The surface this antibody covered was mostly helical, edged by loops, and it mixed lysines and arginines with threonines and an exposed tryptophan. It belonged to the Spo0A C-terminal domain-containing protein from Eubacteriales, a sporulation initiation factor. The binder was an antibody Fv, and each mutant was compared with the best design so far, which I call the baseline. Every structure and binding outcome here came from a model, and none was measured.

Target sequence: MKIYSEDAYHLLHRLGATANYTGFSYLVRALQLCAEEPERLLLVTKWLYPDVAKQYGTNWKAVERNIRTVGRVIWNSNRPLLEDLARRELSQKPCTAQLLAILHASLLPSGSSTDEE

Starting heavy and light chains: VH: DVQLQESGPSLVKPSQTLSLTCSVTGDSITDDYWSWIRKFPGNRLEYMGYVDDGGGTVYNPSLKSRISITRDTSKNQYYLDLNSVTTEDTATYYCANNNLEYWGQGTLVTVSA VL: DIVLTQSPATLSVTPGNSVSLSCRASQSVDKFLHWYQQKSHESPRLLIKAASERVSGIPSRFSGSGSGTDFTLSINSVETEDFGMYFCQQDSTLTDTFGGGTKLEIK

Predicted starting complex, target first:
């Protein structure tokens, strides 16, 4: 399964995030890695953030903090779209792992036209 | 201005559970990761573990199944439970945020019969 | 786990003189090494983050240097309020670790 960078950029822009946030690039890369190995979502601090950090010459705490900042921007900018993507109402801002799971699921190709709902 | 304050008993008997509370003001506990650290007699510091912004936890392997960190987002508090304590668990316990920039004042817990 | 070894364990100094404290990591922590001061009956206080970035409000007599495995905290013209414990801490990996500390005491 393959996620196109353009699709992730477009989705994040619709959610109110822009590429000037450091966490924007981290989040796009994190989503690409999750598309390749969805198991990374089971423990993001062990199986996701360190690999993003390696690519950008930083540590896992900086990756997490910058993604969390983007999550707050999304929550404050377009909560309705985020809830549509989650297919449920969200009583509070999702944690970074939940945010990644919501975005990952929404970026998956349907596989066939019958799954494009 | 984030502030943290530990509370709980200062004396715990061997084999019991040590339970502490950290009260956080100036930030929501859903907006950071929150840590417990302890300092033994002799000035050795040990990182115990954290709870993340979604309630997940990571623990120092040396504490394995004895440690539990939980939180109550409605009270803006998080908690340490350390089971089956011995006198070797006598230490000053601190709560702190993820980057260890903000620390509580610390609370001395003595484990003694 | 990454082991941080601080030296010396105790450093005696006359106020007004300058000192350097060493922290060595068992493997590279890049720049993710931080320095704390802890005075008696107080919480640790972050002095230097990321090897060399002095935290706002910390006096300019404190400075940090190094990367990889070898790090130094320098205190120019030690003042009487500087006596206490100094710890290094790394967070380059999931498990934060601390050095054993250096006690700075009056000579």
């Amino acid at each position: 399964m393959k996620i196109y960078s353009e699709d992730a950029y477009h989705l994040l822009h619709r959610l109110g995030a822009t590429a000037n946030y450091t966490g924007f690039s981290y989040l796009v890369r994190a989503l690409q890695l999750c598309a390749e190995e969805p198991e990374r979502l089971l423990l993001v601090t062990k199986w996701l953030y360190p690999d993003v950090a390696k690519q950008y010459g930083t540590n896992w705490k900086a990756v997490e903090r910058n993604i969390r900042t983007v999550g707050r921007v999304i929550w404050n900018s377009n909560r309705p779209l985020l809830e549509d993507l989650a297919r449920r109402e969200l009583s509070q801002k999702p944690c970074t792992a939940q945010l990644l799971a919501i975005l990952h699921a929404s970026l998956l190709p349907s596989g066939s036209s019958t799954d494009e709902e | 201005d984030v502030q943290l304050q530990e509370s709980g008993p200062s004396l715990v008997k061997p084999s019991q559970t040590l339970s502490l509370t950290c009260s956080v003001t100036g930030d929501s506990i859903t907006d950071d990761y929150w840590s417990w650290i302890r300092k033994f007699p002799g000035n050795r510091l040990e990182y115990m573990g954290y709870v993340d912004d979604g309630g997940g936890t990571v623990y120092n392997p040396s504490l394995k199944s004895r440690i539990s960190i939980t939180r109550d987002t409605s009270k803006n508090q998080y908690y340490l439970d350390l089971n089956s304590v011995t006198t070797e668990d006598t230490a000053t316990y601190y709560c702190a945020n993820n980057n260890l920039e903000y620390w509580g004042q610390g609370t001395l817990v003595t484990v003694s019969a | 786990d990454i082991v941080l070894t601080q030296s010396p364990a105790t450093l005696s100094v006359t106020p007004g003189n300058s000192v350097s404290l060493s922290c060595r990591a068992s493997q590279s922590v890049d720049k993710f090494l931080h320095w704390y001061q802890q005075k008696s009956h107080e919480s640790p206080r972050l002095l230097i983050k990321a090897a060399s970035e002095r935290v706002s409000g910390i006096p300019s007599r404190f400075s940090g240097s190094g990367s990889g495995t070898d790090f130094t905290l320098s205190i120019n013209s030690v003042e009487t309020e500087d006596f206490g414990m100094y710890f290094c801490q790394q967070d380059s990996t999931l498990t934060d670790t601390f050095g054993g500390g250096t006690k700075l005491e009056i000579k």

Residues are numbered sequentially along each chain, not by an antibody scheme. In the starting model, the heavy chain reached across the target from T45 and W60 to R68 and the loop around K93 and C95. The light chain covered the target's T45, K46 and the stretch from T58 to K61.

The first mutant, heavy-chain D53→F, decreased the binder's predicted affinity. This CDR-H2 aspartate had rested against the target's C95 and hydrogen-bonded to the backbone of T96, though it also sat near the like charge of E64. Phenylalanine removed that charge, but it cannot hydrogen-bond through its side chain. The model could not place the mutant reliably, so its new contacts were unknown.

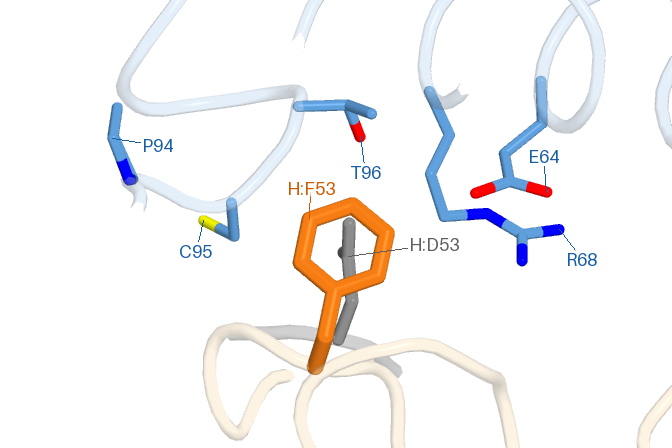
Heavy-chain D53→F laid onto the earlier design's pose near target E64, C95 and T96, with the old side chain gray, the new one orange and target residues blue. Each close-up shows one of several predicted models, with close polar atoms joined by dashes; the text counts only contacts that most of the models share.

The light-chain S92→R mutant was predicted to bind more tightly than the baseline. In CDR-L3, serine had only grazed the target's N59, and arginine grazed N59 and W60, while neighboring light-chain T93 lost its backbone hydrogen bond to W60. These contacts did not explain the gain, but the edit was carried forward.

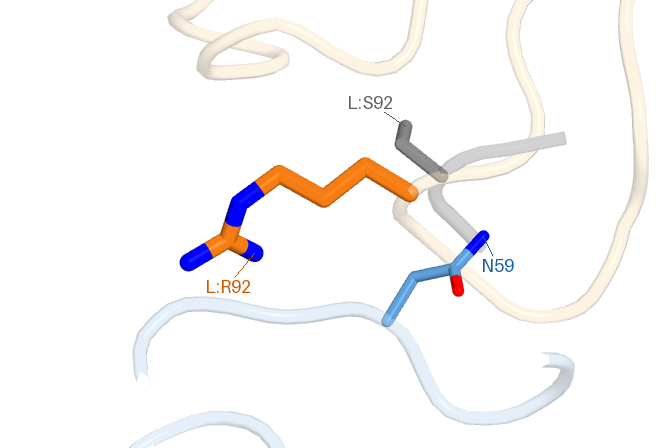
Light-chain S92→R beside target N59.

According to the model, heavy-chain N99→D increased binding. The CDR-H3 asparagine had made only slight contact with the target's K61 and R65, whereas aspartate formed a salt bridge with R65. The two side chains are almost the same size, so the benefit probably came from adding a complementary charge without adding bulk. This mutant became the baseline.

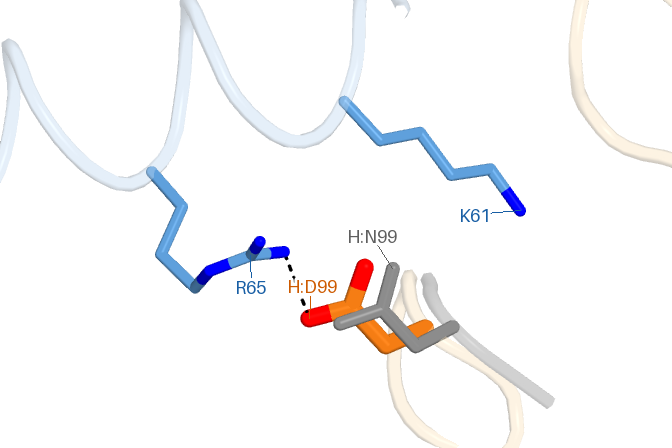
Heavy-chain N99→D with target K61 and R65.

Next came heavy-chain D53→Y, and predicted affinity worsened sharply. Tyrosine offered a hydroxyl that phenylalanine lacked, but far beyond the point where aspartate had met the backbone of the target's T96. Again, no trustworthy arrangement of the complex emerged. The two results suggested that an aromatic ring was a poor substitute for the short polar side chain.

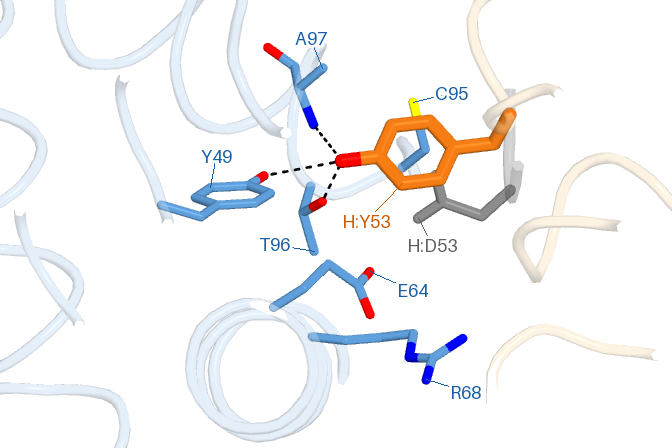
Heavy-chain D53→Y among target E64, R68, C95 and T96.

The computed outcome of light-chain D91→F was a large loss of binding. This CDR-L3 aspartate had hydrogen-bonded to the target's N59 through both backbone and side chain, and it lay against K61 in a salt bridge. The mutant's position on the target was too uncertain to interpret, but a neutral ring could supply neither the charge nor the side-chain hydrogen bond, which plausibly accounted for the loss.

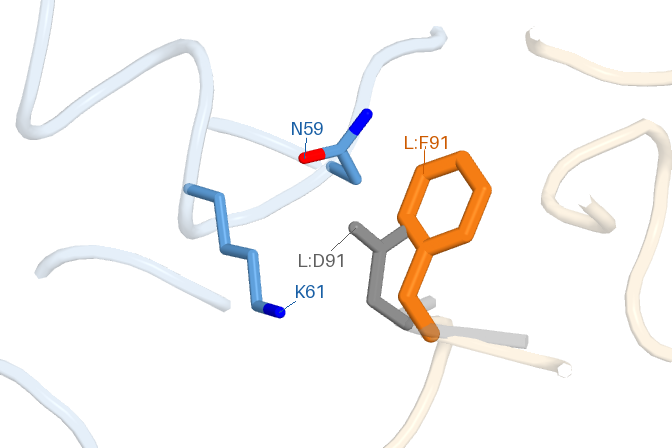
Light-chain D91→F with target N59 and K61.

In CDR-H1, heavy-chain D31→I lowered the expected affinity. The backbone hydrogen bond to the target's R68 survived, as such bonds often do when a side chain changes. The salt bridge to the target's K93 disappeared, and isoleucine found nothing to replace it, so the charge was probably what mattered.

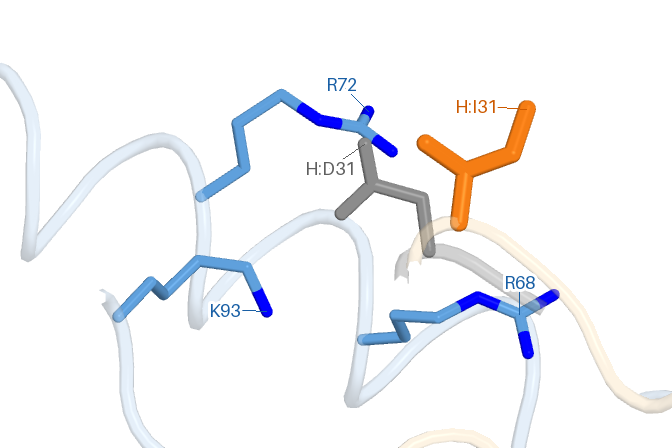
Heavy-chain D31→I near target R68, R72 and K93.

The complex with light-chain D96→E was modelled as less tight than the baseline. Both acids formed a salt bridge from CDR-L3 to the target's K61, but with glutamate in place, light-chain D91 lost its backbone hydrogen bond to N59. One extra methylene may have been enough to nudge the loop. Even a conservative edit could disturb a neighbor's contact.

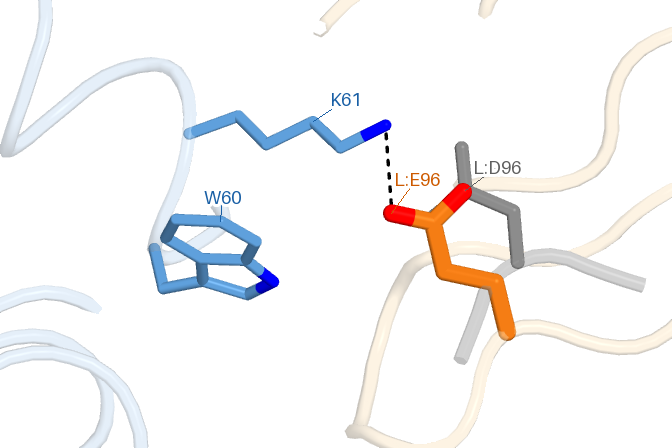
Light-chain D96→E beside target W60 and K61.

The model indicated that light-chain L94→K greatly decreased binding. Leucine at this CDR-L3 position had nestled against the target's T45, K46 and W60, while lysine kept only a glancing contact with K46. The edit apparently gave up nonpolar packing, and it also brought a positive charge toward another lysine.

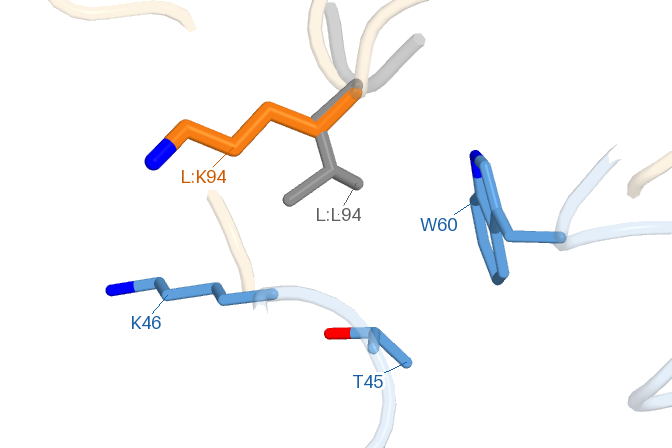
Light-chain L94→K with target T45, K46 and W60.

With heavy-chain Y33→R, predicted affinity fell steeply. The CDR-H1 tyrosine had lain against the target's T45, W60 and E64. Arginine still reached W60 and made a salt bridge with E64, and heavy-chain D53 gained one with R68. However, position 33 lost contact with T45, and heavy-chain Y50 lost its hydrogen bond to that same threonine. The new charge pairs seemed a poor trade for the ring's fit around T45.

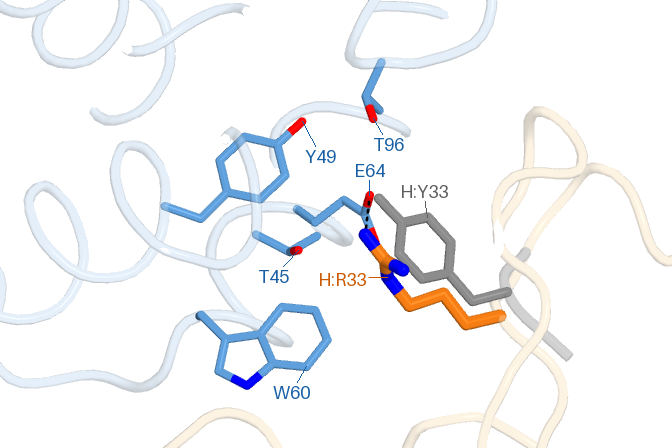
Heavy-chain Y33→R among target T45, W60 and E64.

Heavy-chain V58→D produced a computed gain in binding. Valine, in CDR-H2, had only brushed the target's T45 and K46, whereas aspartate formed a salt bridge with K46. As at heavy-chain position 99, a side chain with little to do had become an acid within reach of a basic residue, which likely explained the gain. The edit joined the baseline.

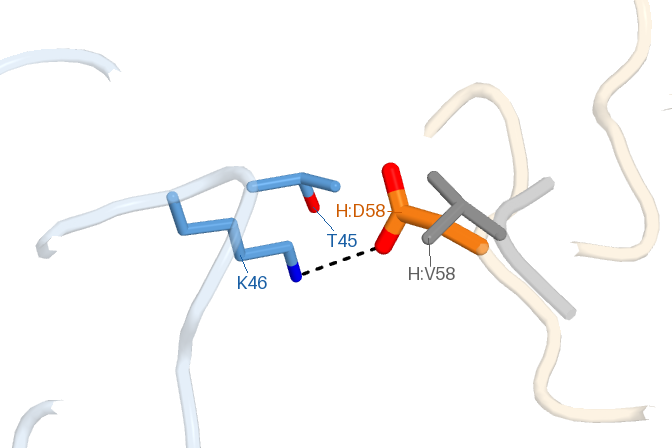
Heavy-chain V58→D beside target T45 and K46.

The light-chain L94→F edit left predicted affinity about where it was. Phenylalanine made only light contact with the target's W60, in place of leucine's packing against T45, K46 and W60. The contacts alone did not explain why this cost so little, although the side chain did remain nonpolar. The baseline kept its leucine.

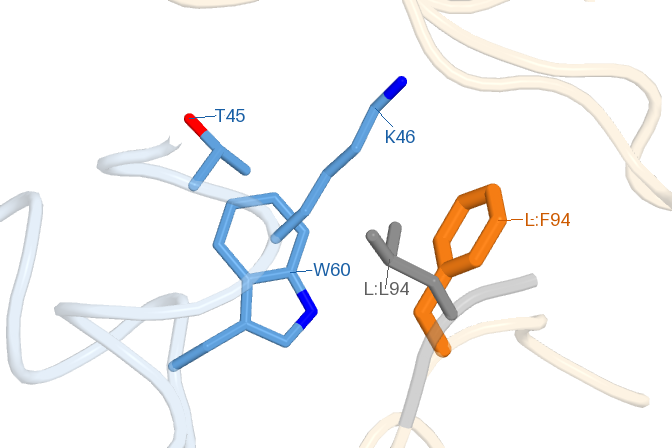
Light-chain L94→F with target T45, K46 and W60.

Tried again on the current baseline, heavy-chain D53→F was predicted to bind much less tightly. By now the aspartate hydrogen-bonded to both the backbone and the side chain of the target's T96. This time the ring could be placed, and it rested against the target's R68 and C95 with no bonds to T96. Heavy-chain D32 also no longer sat close to the like charge of E64. Neither that relief nor the new packing appeared to make up for the lost hydrogen bonds.

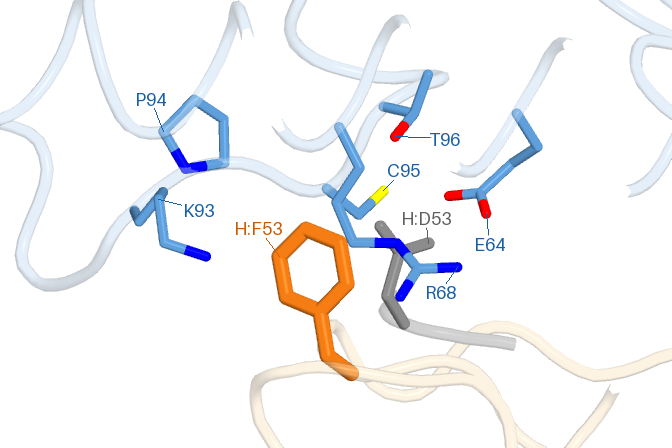
Heavy-chain D53→F among target E64, R68, C95 and T96.

In the model, light-chain L94→E decreased binding. Although the target's K46 was nearby, glutamate formed no salt bridge and only skimmed K46 and W60, losing leucine's contact with T45. Charges of both signs had now fared worse than leucine while phenylalanine had held level, which pointed to a preference for nonpolar side chains.

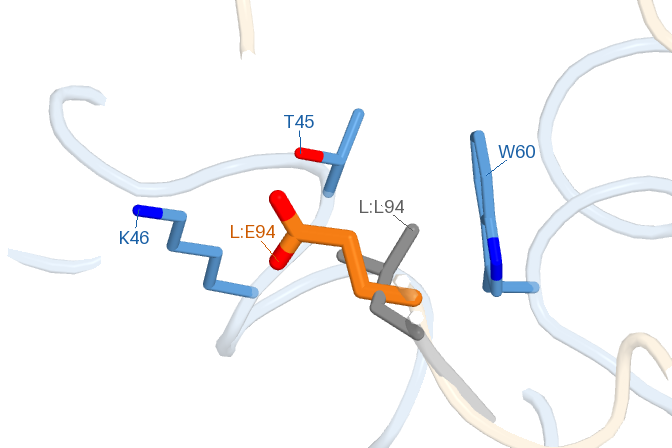
Light-chain L94→E with target T45, K46 and W60.

For heavy-chain N98→D, expected affinity worsened greatly. The CDR-H3 asparagine had leaned on the target's K61 and made a backbone hydrogen bond to it. Aspartate kept that bond and gained a salt bridge with R68, but it lost the packing and put a negative charge near the target's E64, even as heavy-chain D32 shed its own close approach to E64. Repulsion and lost packing may have outweighed the new bridge. The swap that had been favored one position along met different neighbors here.

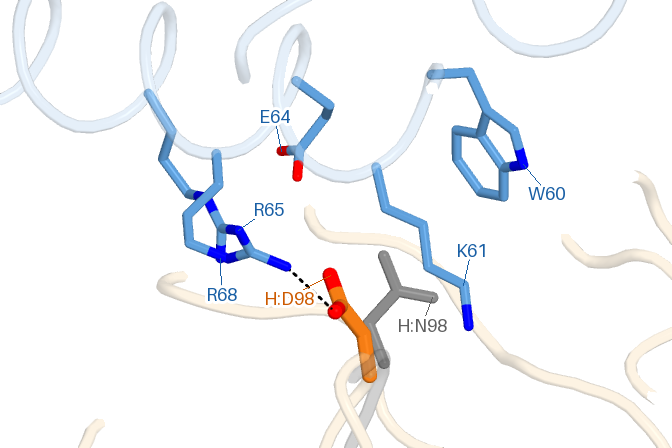
Heavy-chain N98→D among target K61, E64, R65 and R68.

The result of light-chain F32→L was a predicted loss of binding. Like the phenylalanine before it, this CDR-L1 leucine sat against the target's T58 and N59, but light-chain D91 lost its backbone hydrogen bond to N59. The same bond had vanished with light-chain D96→E. The broad ring may have helped hold the target's loop in position for it.

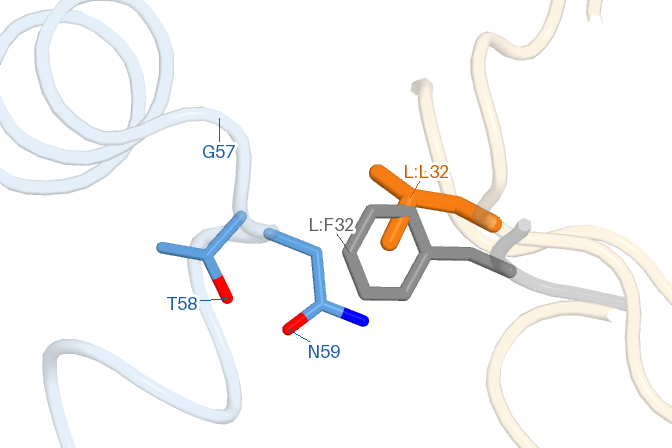
Light-chain F32→L beside target G57, T58 and N59.

Heavy-chain G54→I reduced the computed affinity. Glycine had been only marginally in contact with the target's C95, and isoleucine pressed against it, so the contacts offered no reason for the decline. Glycine permits backbone angles that a branched residue resists, and this CDR-H2 turn may have needed them.

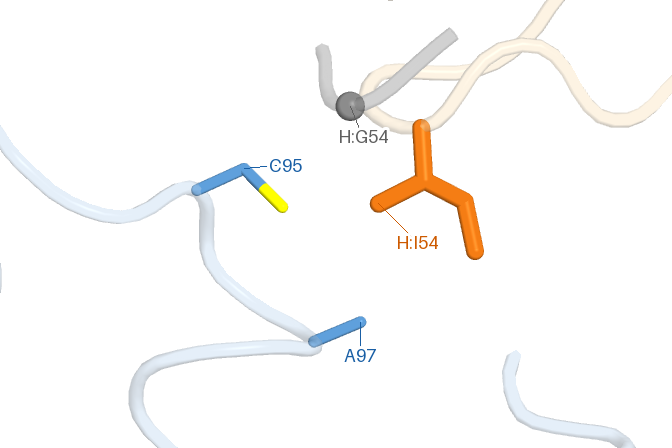
Heavy-chain G54→I near target C95 and A97.

The light-chain L94→I mutant was predicted to bind more tightly than the baseline, and it was kept. Isoleucine stayed against the target's T45 and W60 but gave up leucine's packing on K46. With no added contact to account for the gain, shape was a reasonable guess: the side chain remained nonpolar, and branching closer to the backbone may have suited this spot.

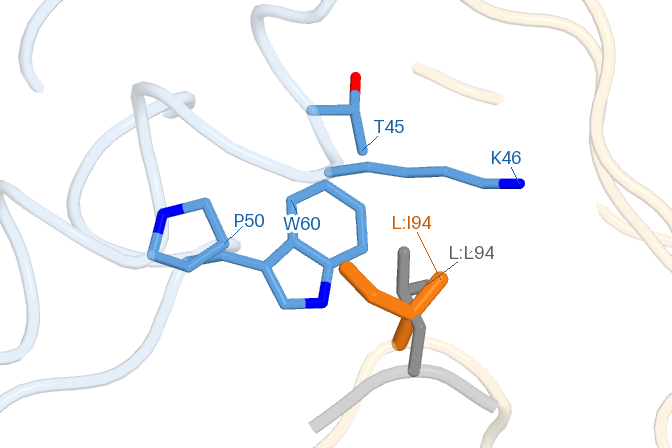
Light-chain L94→I among target T45, K46, P50 and W60.

That mutant was the best design overall, carrying heavy-chain V58→D + N99→D and light-chain S92→R + L94→I. It was predicted to bind far better than the starting antibody, and the model was confident in its interface.

Final heavy and light chains: VH: DVQLQESGPSLVKPSQTLSLTCSVTGDSITDDYWSWIRKFPGNRLEYMGYVDDGGGTDYNPSLKSRISITRDTSKNQYYLDLNSVTTEDTATYYCANNDLEYWGQGTLVTVSA VL: DIVLTQSPATLSVTPGNSVSLSCRASQSVDKFLHWYQQKSHESPRLLIKAASERVSGIPSRFSGSGSGTDFTLSINSVETEDFGMYFCQQDRTITDTFGGGTKLEIK

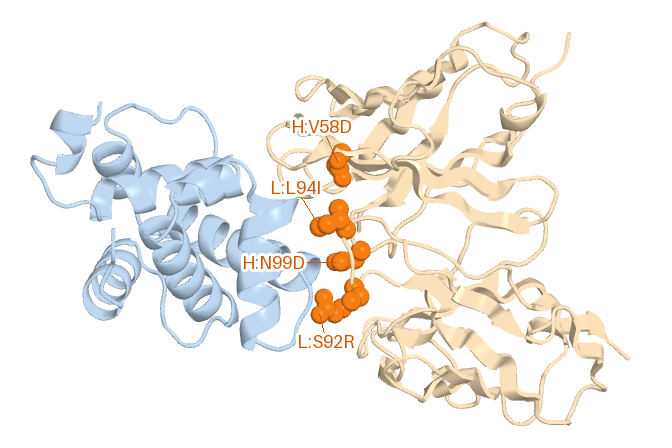
The whole final complex, with the target pale blue, the binder pale orange and the side chains that differ from the start as orange spheres.

For this target, the predictions favored short acids facing its basic residues. Heavy-chain D31, D58 and D99 paired with the target's K93, K46 and R65, while light-chain D91 and D96 shared K61. Heavy-chain D32 also bridged to the target's R68, though it was never edited. Around the target's T45 and W60, the preference was for the ring of heavy-chain Y33 and a nonpolar residue at light-chain 94, with isoleucine the best of those tried. The target's N59 was best served by light-chain F32 and D91 together, and its T96 by the hydrogen bonds of heavy-chain D53. Arginine was favored over serine at light-chain 92, for no clear structural reason.

The predictions argued against aromatic rings at heavy-chain 53 or light-chain 91, a bulky replacement for heavy-chain G54, a longer acid at light-chain 96, and charges at light-chain 94. They also disfavored arginine at heavy-chain 33 and aspartate in place of the neutral heavy-chain N98, despite the salt bridges those edits made. New charge pairs were predicted to help where they replaced a side chain that had been doing little, and to hurt where they displaced existing packing.